Student: The target is a fibronectin type-III domain-containing protein from Xiphophorus maculatus, possibly a single domain of it: GVKQVVTNLSVFNVTTSSLFVYWTKPKGNSSFYRVHWKGGRINDQINVSETSLTISNLTAGEQYTITVSAVAADKLTEGKSETVVIYTSK

The starting binder is a nanobody: QVQLQESGGGLVQPGGSLRLSCAASGSSIEDHVAGWYRQAPGKQREPVAISVTEDVLRYAEPVKGRFTISRDNAQNKVYLQMNSLKPEDTAVYYCWLESKETGEESWGQGTQVTVSS

Folding the sequences together gives this model.
Amino acid sequence: GVKQVVTNLSVFNVTTSSLFVYWTKPKGNSSFYRVHWKGGRINDQINVSETSLTISNLTAGEQYTITVSAVAADKLTEGKSETVVIYTSK
Amino acid sequence: QVQLQESGGGLVQPGGSLRLSCAASGSSIEDHVAGWYRQAPGKQREPVAISVTEDVLRYAEPVKGRFTISRDNAQNKVYLQMNSLKPEDTAVYYCWLESKETGEESWGQGTQVTVSS
């Protein structure tokens, strides 16, 4: 089957403790997106229906790896993830 | 189908300013998320700024405080005011729109910005 891959994964408005992540939905039907972020001792995940998320409560001056994947309409099929790496401000 | 044409690029000295314009045709920009991305030689395209709505503006960290995105719905144009330009801002700048209803993307052909002494 066709793999659903989000595109244009981008990070904006980085602060000492937060950032805004935006992506473009893939072609095909998606039920929701899984957003995962990992940096320092933080390793968290959330499911969202929109194509953006403000991630808060981050550690300042820390590197975060942020991963987004689309979950298909059957809610079981997860597309290939896209990843971006960013530092929060000091 | 939305078509985008950028203008306003050029050669400028460090510390200078440029204003990029993007003219859209085929649909109203009001129905879109609008933005600017850039690509330097040998690098991947990276975000610069987006306007999710007229009031929700987001900026990439390297340009925060120096660049301002704006819209003119009456003229169907998107702008990027670039101040305090640095050599690392040298890139091709692309206008981008995404339909709020369908998610369909449109990209311009790009305008070159070169910051050099």

Where do they meet?

Tutor: Mainly on the target's strand residues Ser10, Phe12, Phe20, Tyr22 and Thr24, and loop residues Asn8, Asn13 and Val14. The binder's CDR2 covers the aromatic rings, CDR3 meets Tyr22 and Thr24, and the framework also contributes. Numbering is sequential along each chain, not by an antibody scheme. All structures and changes in binding here are predictions, not measurements.

Student: What does Val52Ile do in the binder's CDR2?

Tutor: Val52 has no steady contact with the target. The substitution is predicted to boost binding, and this variant becomes the incumbent, the best design so far, on which the next is built. Ile52 rests against target Phe20, so its extra carbon probably bridges a small gap.

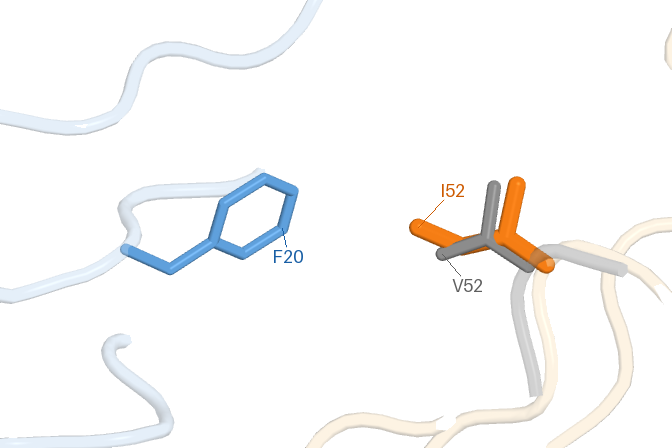
Val52Ile beside target Phe20, with the old side chain gray, the new one orange and target residues blue. Throughout, dashed lines are the polar contacts of just the one model drawn; some don't hold up in repeat predictions, and the text doesn't count them.

Student: And Val56Asp, in the same loop?

Tutor: Val56 makes no lasting contact either. The variant scores above the incumbent and replaces it. Asp56 also stays clear of the target, so contacts don't explain the gain.

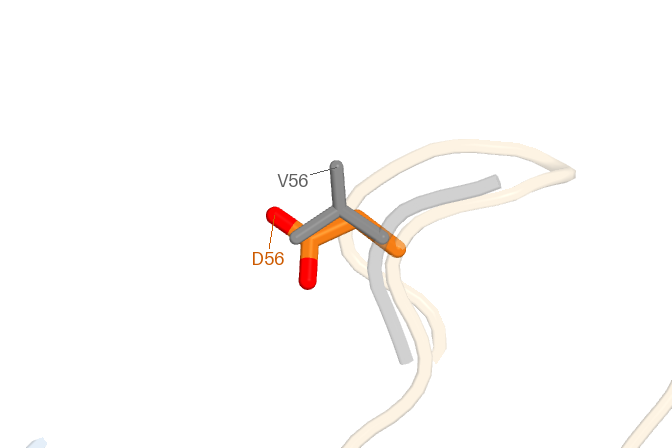
Val56Asp, with no target residue close enough to draw.

Student: What about Thr53Ser?

Tutor: Thr53 is another CDR2 residue without a steady partner. Predicted binding is about the same, so threonine stays. Serine finds no partner either, and the lost methyl seems unimportant.

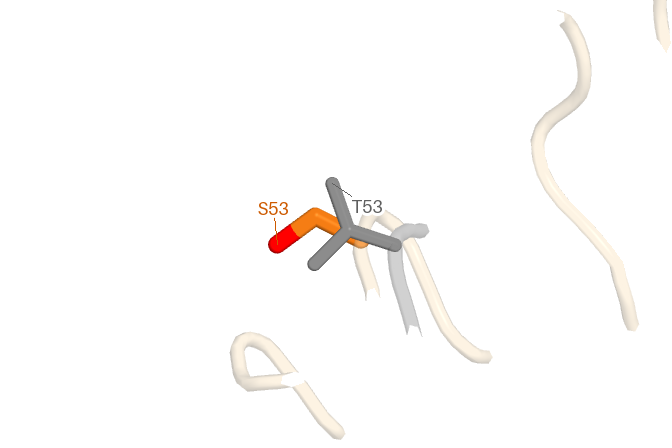
Thr53Ser, with no target residue in range.

Student: What happens with Ile50Asn?

Tutor: Ile50, in CDR2, lies against target Phe12 and Tyr22. The modelled interaction gets far weaker, and the binder can no longer be placed reliably. A small polar amide is probably a poor replacement for hydrocarbon against those rings.

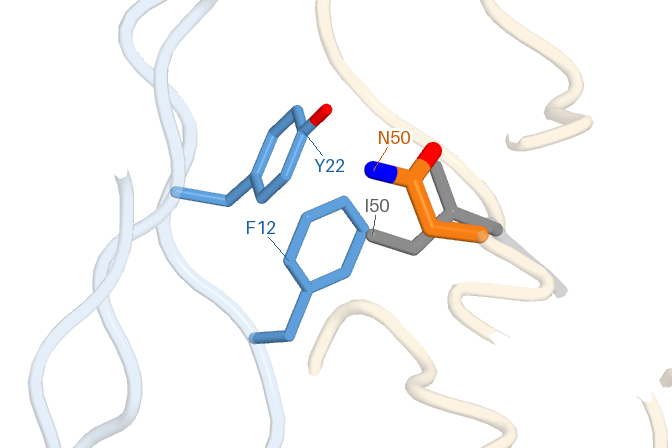
Ile50Asn with target Phe12 and Tyr22.

Student: How does Val33Trp fare in CDR1?

Tutor: In the incumbent, Val33 touches target Tyr22. The variant is a much poorer predicted binder, with no dependable bound arrangement. The likely problem is that an indole needs more room than this spot offers.

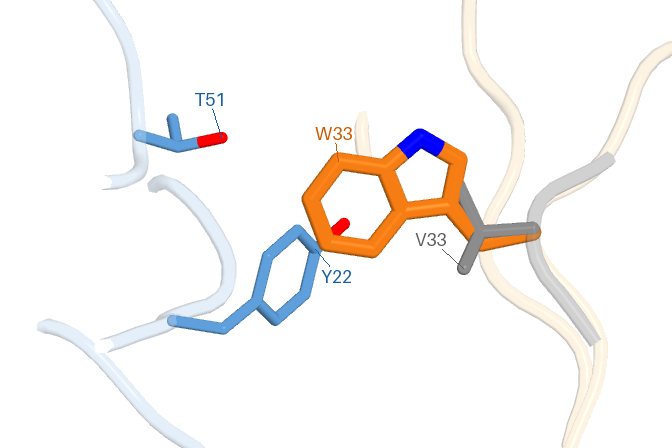
Val33Trp overlaid on the earlier design's pose, with target Tyr22 and Thr51.

Student: And Glu98Met, in CDR3?

Tutor: Glu98 lies against target Tyr22 and Thr24 and hydrogen-bonds to both. Methionine comes out far behind in the prediction, leaving no trustworthy contacts to read. Perhaps a long side chain suits this place only if its tip pairs well with those hydroxyls.

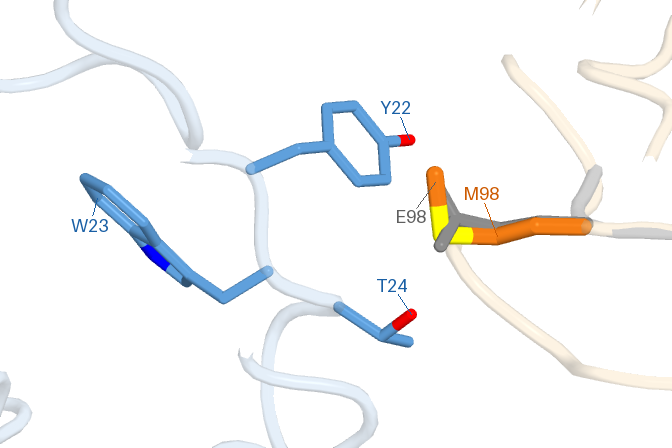
Glu98Met laid onto the earlier pose, with target Tyr22, Trp23 and Thr24.

Student: What about Glu98Gln?

Tutor: This removes the charge facing target Tyr22 and Thr24. The variant scores about level, and the incumbent stays. Gln98 keeps both hydrogen bonds and the packing, although binder Glu105 loses a bond to target Thr7. The charge itself therefore looks dispensable.

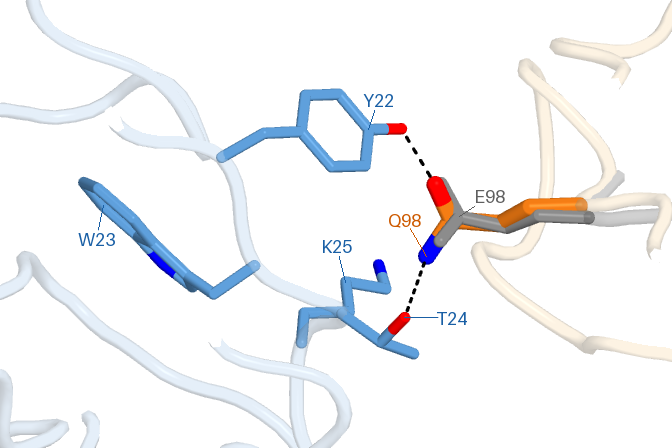
Glu98Gln with target Tyr22, Trp23, Thr24 and Lys25.

Student: Suppose Arg58Phe and Glu98Leu come together?

Tutor: Arg58, in CDR2, stretches along target Phe12, Asn13 and Phe20, while Glu98 bonds to Tyr22 and Thr24. The pair is predicted to diminish binding greatly, and no convincing pose emerges. Leucine cannot make glutamate's hydrogen bonds and may fit badly, but either substitution could be responsible.

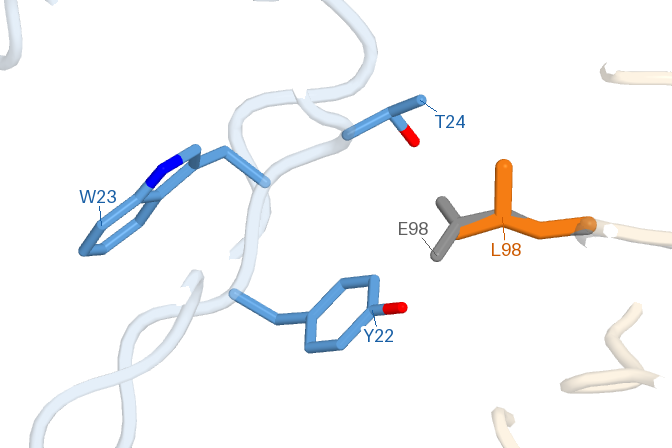
Glu98Leu superimposed on the earlier pose, with target Tyr22, Trp23 and Thr24.

Student: And Arg58Met with Trp96Met?

Tutor: Arg58 covers target Phe12, Asn13 and Phe20, and Trp96, in CDR3, touches Asn8 and Tyr22. This variant scores far below the incumbent, and its placement is uncertain. Losing the broad indole surface is a plausible cause, though the two effects cannot be separated.

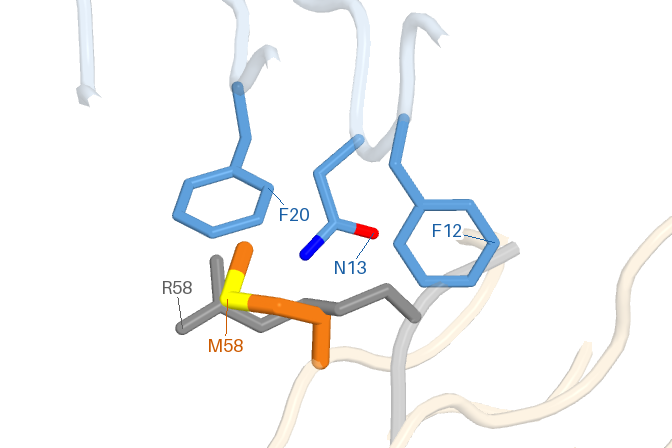
Arg58Met with target Phe12, Asn13 and Phe20.

Student: What do Ser99Asp and Lys100Glu do?

Tutor: Neither original CDR3 residue holds a steady target contact. The modelled interaction gets stronger, and both substitutions are carried forward. Asp99 has no partner, Glu100 just grazes target Lys25, and binder Glu101 gains a backbone hydrogen bond to that lysine. A more negative loop may suit the positive charge there, but neither substitution can take sole credit.

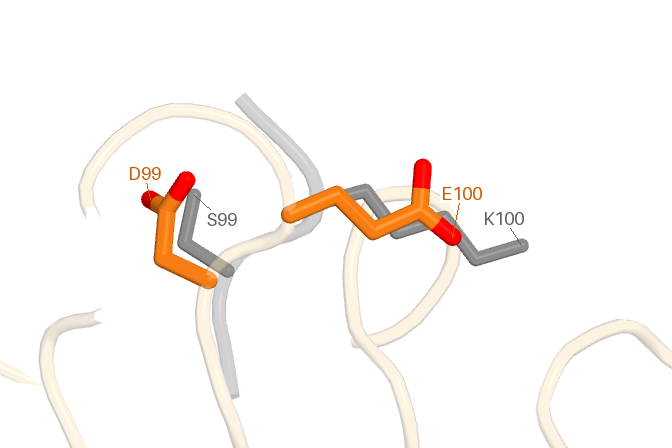
Ser99Asp and Lys100Glu, with no target residue near enough to draw.

Student: How about Glu98Arg with Glu105Gln?

Tutor: Glu98 bonds to target Tyr22 and Thr24, while Glu105, also in CDR3, bonds to Thr7 and touches Thr24. The variant comes out far behind in the prediction. Arg98 keeps only the Tyr22 bond, whereas Gln105 bonds to both threonines. Binder Trp107 gains contact with target Asn8, but Trp96 loses it, Val33 leaves target Tyr22, and the backbone bond to Lys25 goes. Bulky, positive arginine may disturb its neighbours, though it is not tested alone.

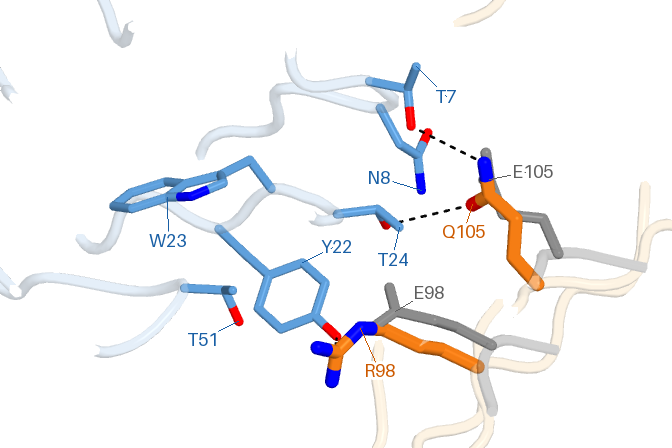
Glu98Arg and Glu105Gln with target Thr7, Asn8, Tyr22, Trp23, Thr24 and Thr51.

Student: What about His32Tyr with Glu98Val?

Tutor: His32, in CDR1, has no steady contact, and Glu98 has its two bonds to target Tyr22 and Thr24. This is a better predicted binder and becomes the incumbent. Tyr32 stays off the target, while Val98 still nestles against both of glutamate's partners. Binder Glu100 now hydrogen-bonds to target Tyr22 and Thr51, and binder Tyr37 settles against Ser10. Binder Glu61 loses contact with target Val14, and Glu101 its bond to Lys25. Compact valine may fit where longer hydrophobic residues don't, letting Glu100 take over the bonding, although Tyr32 could contribute indirectly.

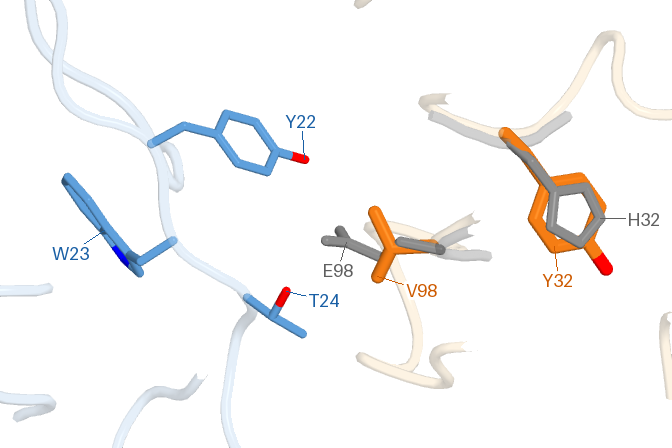
His32Tyr and Glu98Val with target Tyr22, Trp23 and Thr24.

Student: And Val98Leu with Glu100Thr?

Tutor: Val98 touches target Tyr22 and Thr24, and Glu100 bonds to Tyr22 and Thr51. Predicted binding diminishes sharply, with no reliable pose. Leucine may crowd the site, threonine may be too short to keep those bonds, or both.

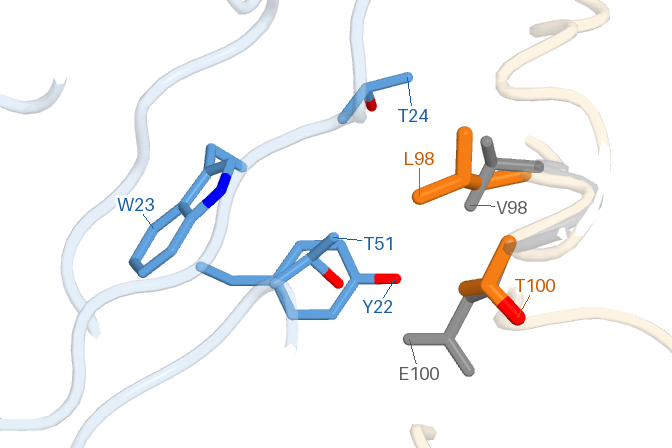
Val98Leu and Glu100Thr overlaid on the earlier pose, with target Tyr22, Trp23, Thr24 and Thr51.

Student: What does Ile29Val do?

Tutor: Ile29 sits in CDR1 without a steady target partner. The prediction is essentially unchanged, so the incumbent stands. Valine makes no contact either, which may be why the trim matters little.

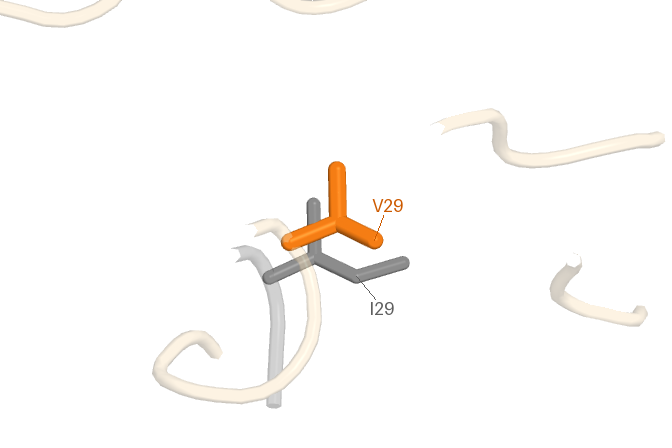
Ile29Val, with no target residue within drawing distance.

Student: And Ile50Met with Arg58Tyr?

Tutor: Ile50 meets target Phe12 and Tyr22, and Arg58 meets Phe12, Asn13 and Phe20. The variant roughly ties in the prediction and is not kept. Both new residues preserve those contacts, and Met50 adds target Phe20, but binder Tyr37 loses its packing against Ser10 and Glu100 its bond to Thr51. The aromatic patch seems to accept other side chains with ample nonpolar surface.

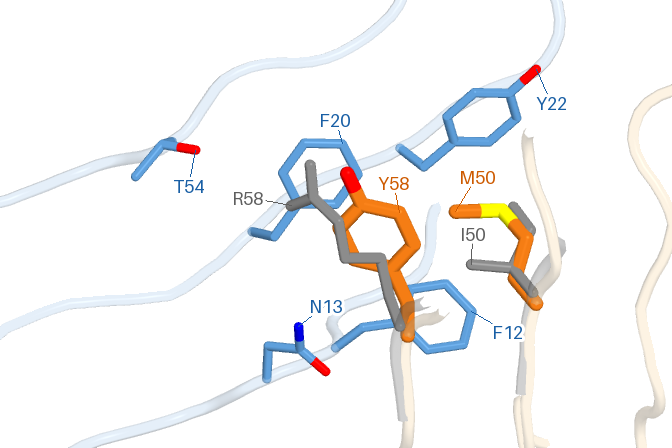
Ile50Met and Arg58Tyr with target Phe12, Asn13, Phe20, Tyr22 and Thr54.

Student: What happens with Trp96Asp?

Tutor: Trp96 lies against target Asn8 and Tyr22. The modelled interaction gets much weaker. Asp96 hydrogen-bonds to Asn8 but leaves Tyr22. Binder Glu105 gains a bond to Asn8 and Glu101 a backbone bond to Lys25, yet framework Tyr37 loses its bonds to target Asn8 and Ser10 and its packing against Ser10. The new polar contacts apparently cannot replace a large ring that may also support Tyr37.

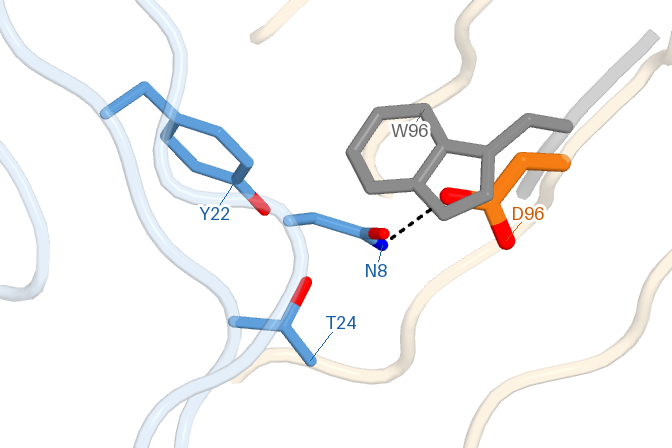
Trp96Asp with target Asn8, Tyr22 and Thr24.

Student: Which design comes out best overall?

Tutor: The one carrying His32Tyr, Val52Ile, Val56Asp, Glu98Val, Ser99Asp and Lys100Glu. It is a far better predicted binder than the start, with a confidently modelled interface. Its sequence is: QVQLQESGGGLVQPGGSLRLSCAASGSSIEDYVAGWYRQAPGKQREPVAISITEDDLRYAEPVKGRFTISRDNAQNKVYLQMNSLKPEDTAVYYCWLVDEETGEESWGQGTQVTVSS

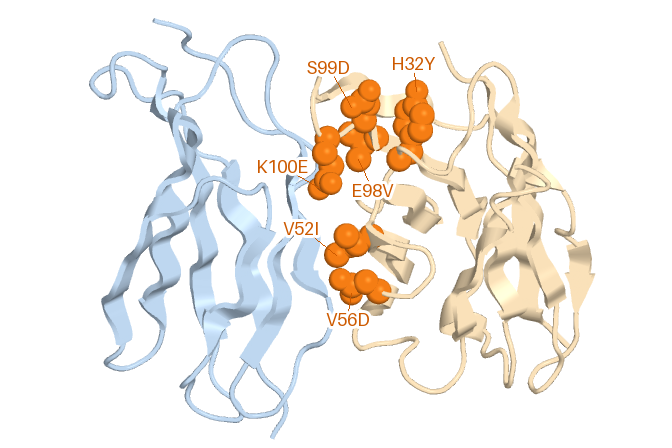
The final complex, with the target pale blue, the binder pale orange and side chains that differ from the start as orange spheres.

Student: So what does this target want from a binder?

Tutor: The predictions favor nonpolar cover for target Phe12, Phe20 and Tyr22, supplied by the binder's Val33, Ile50, Ile52, Trp96 and the long side chain of Arg58. Met50 with Tyr58 does about as well. At binder position 98 they favor compact valine, seen alongside Tyr32 and with Glu100 bonding to target Tyr22 and Thr51. Glutamate or glutamine at 98 is also workable.

Around that core, binder Tyr37 hydrogen-bonds to target Asn8 and Ser10, the Tyr59 backbone to Asn13, Lys64 to the Val14 backbone, and Glu105 to Thr24, though no variant tests these individually. Acidic residues at binder positions 56, 99 and 100 accompany predicted gains.

The predictions disfavor a small polar residue at binder position 50, great bulk at 33, losing the ring at 96, and methionine at 98. Leucine and arginine at 98 also look risky, although both appear only alongside other substitutions.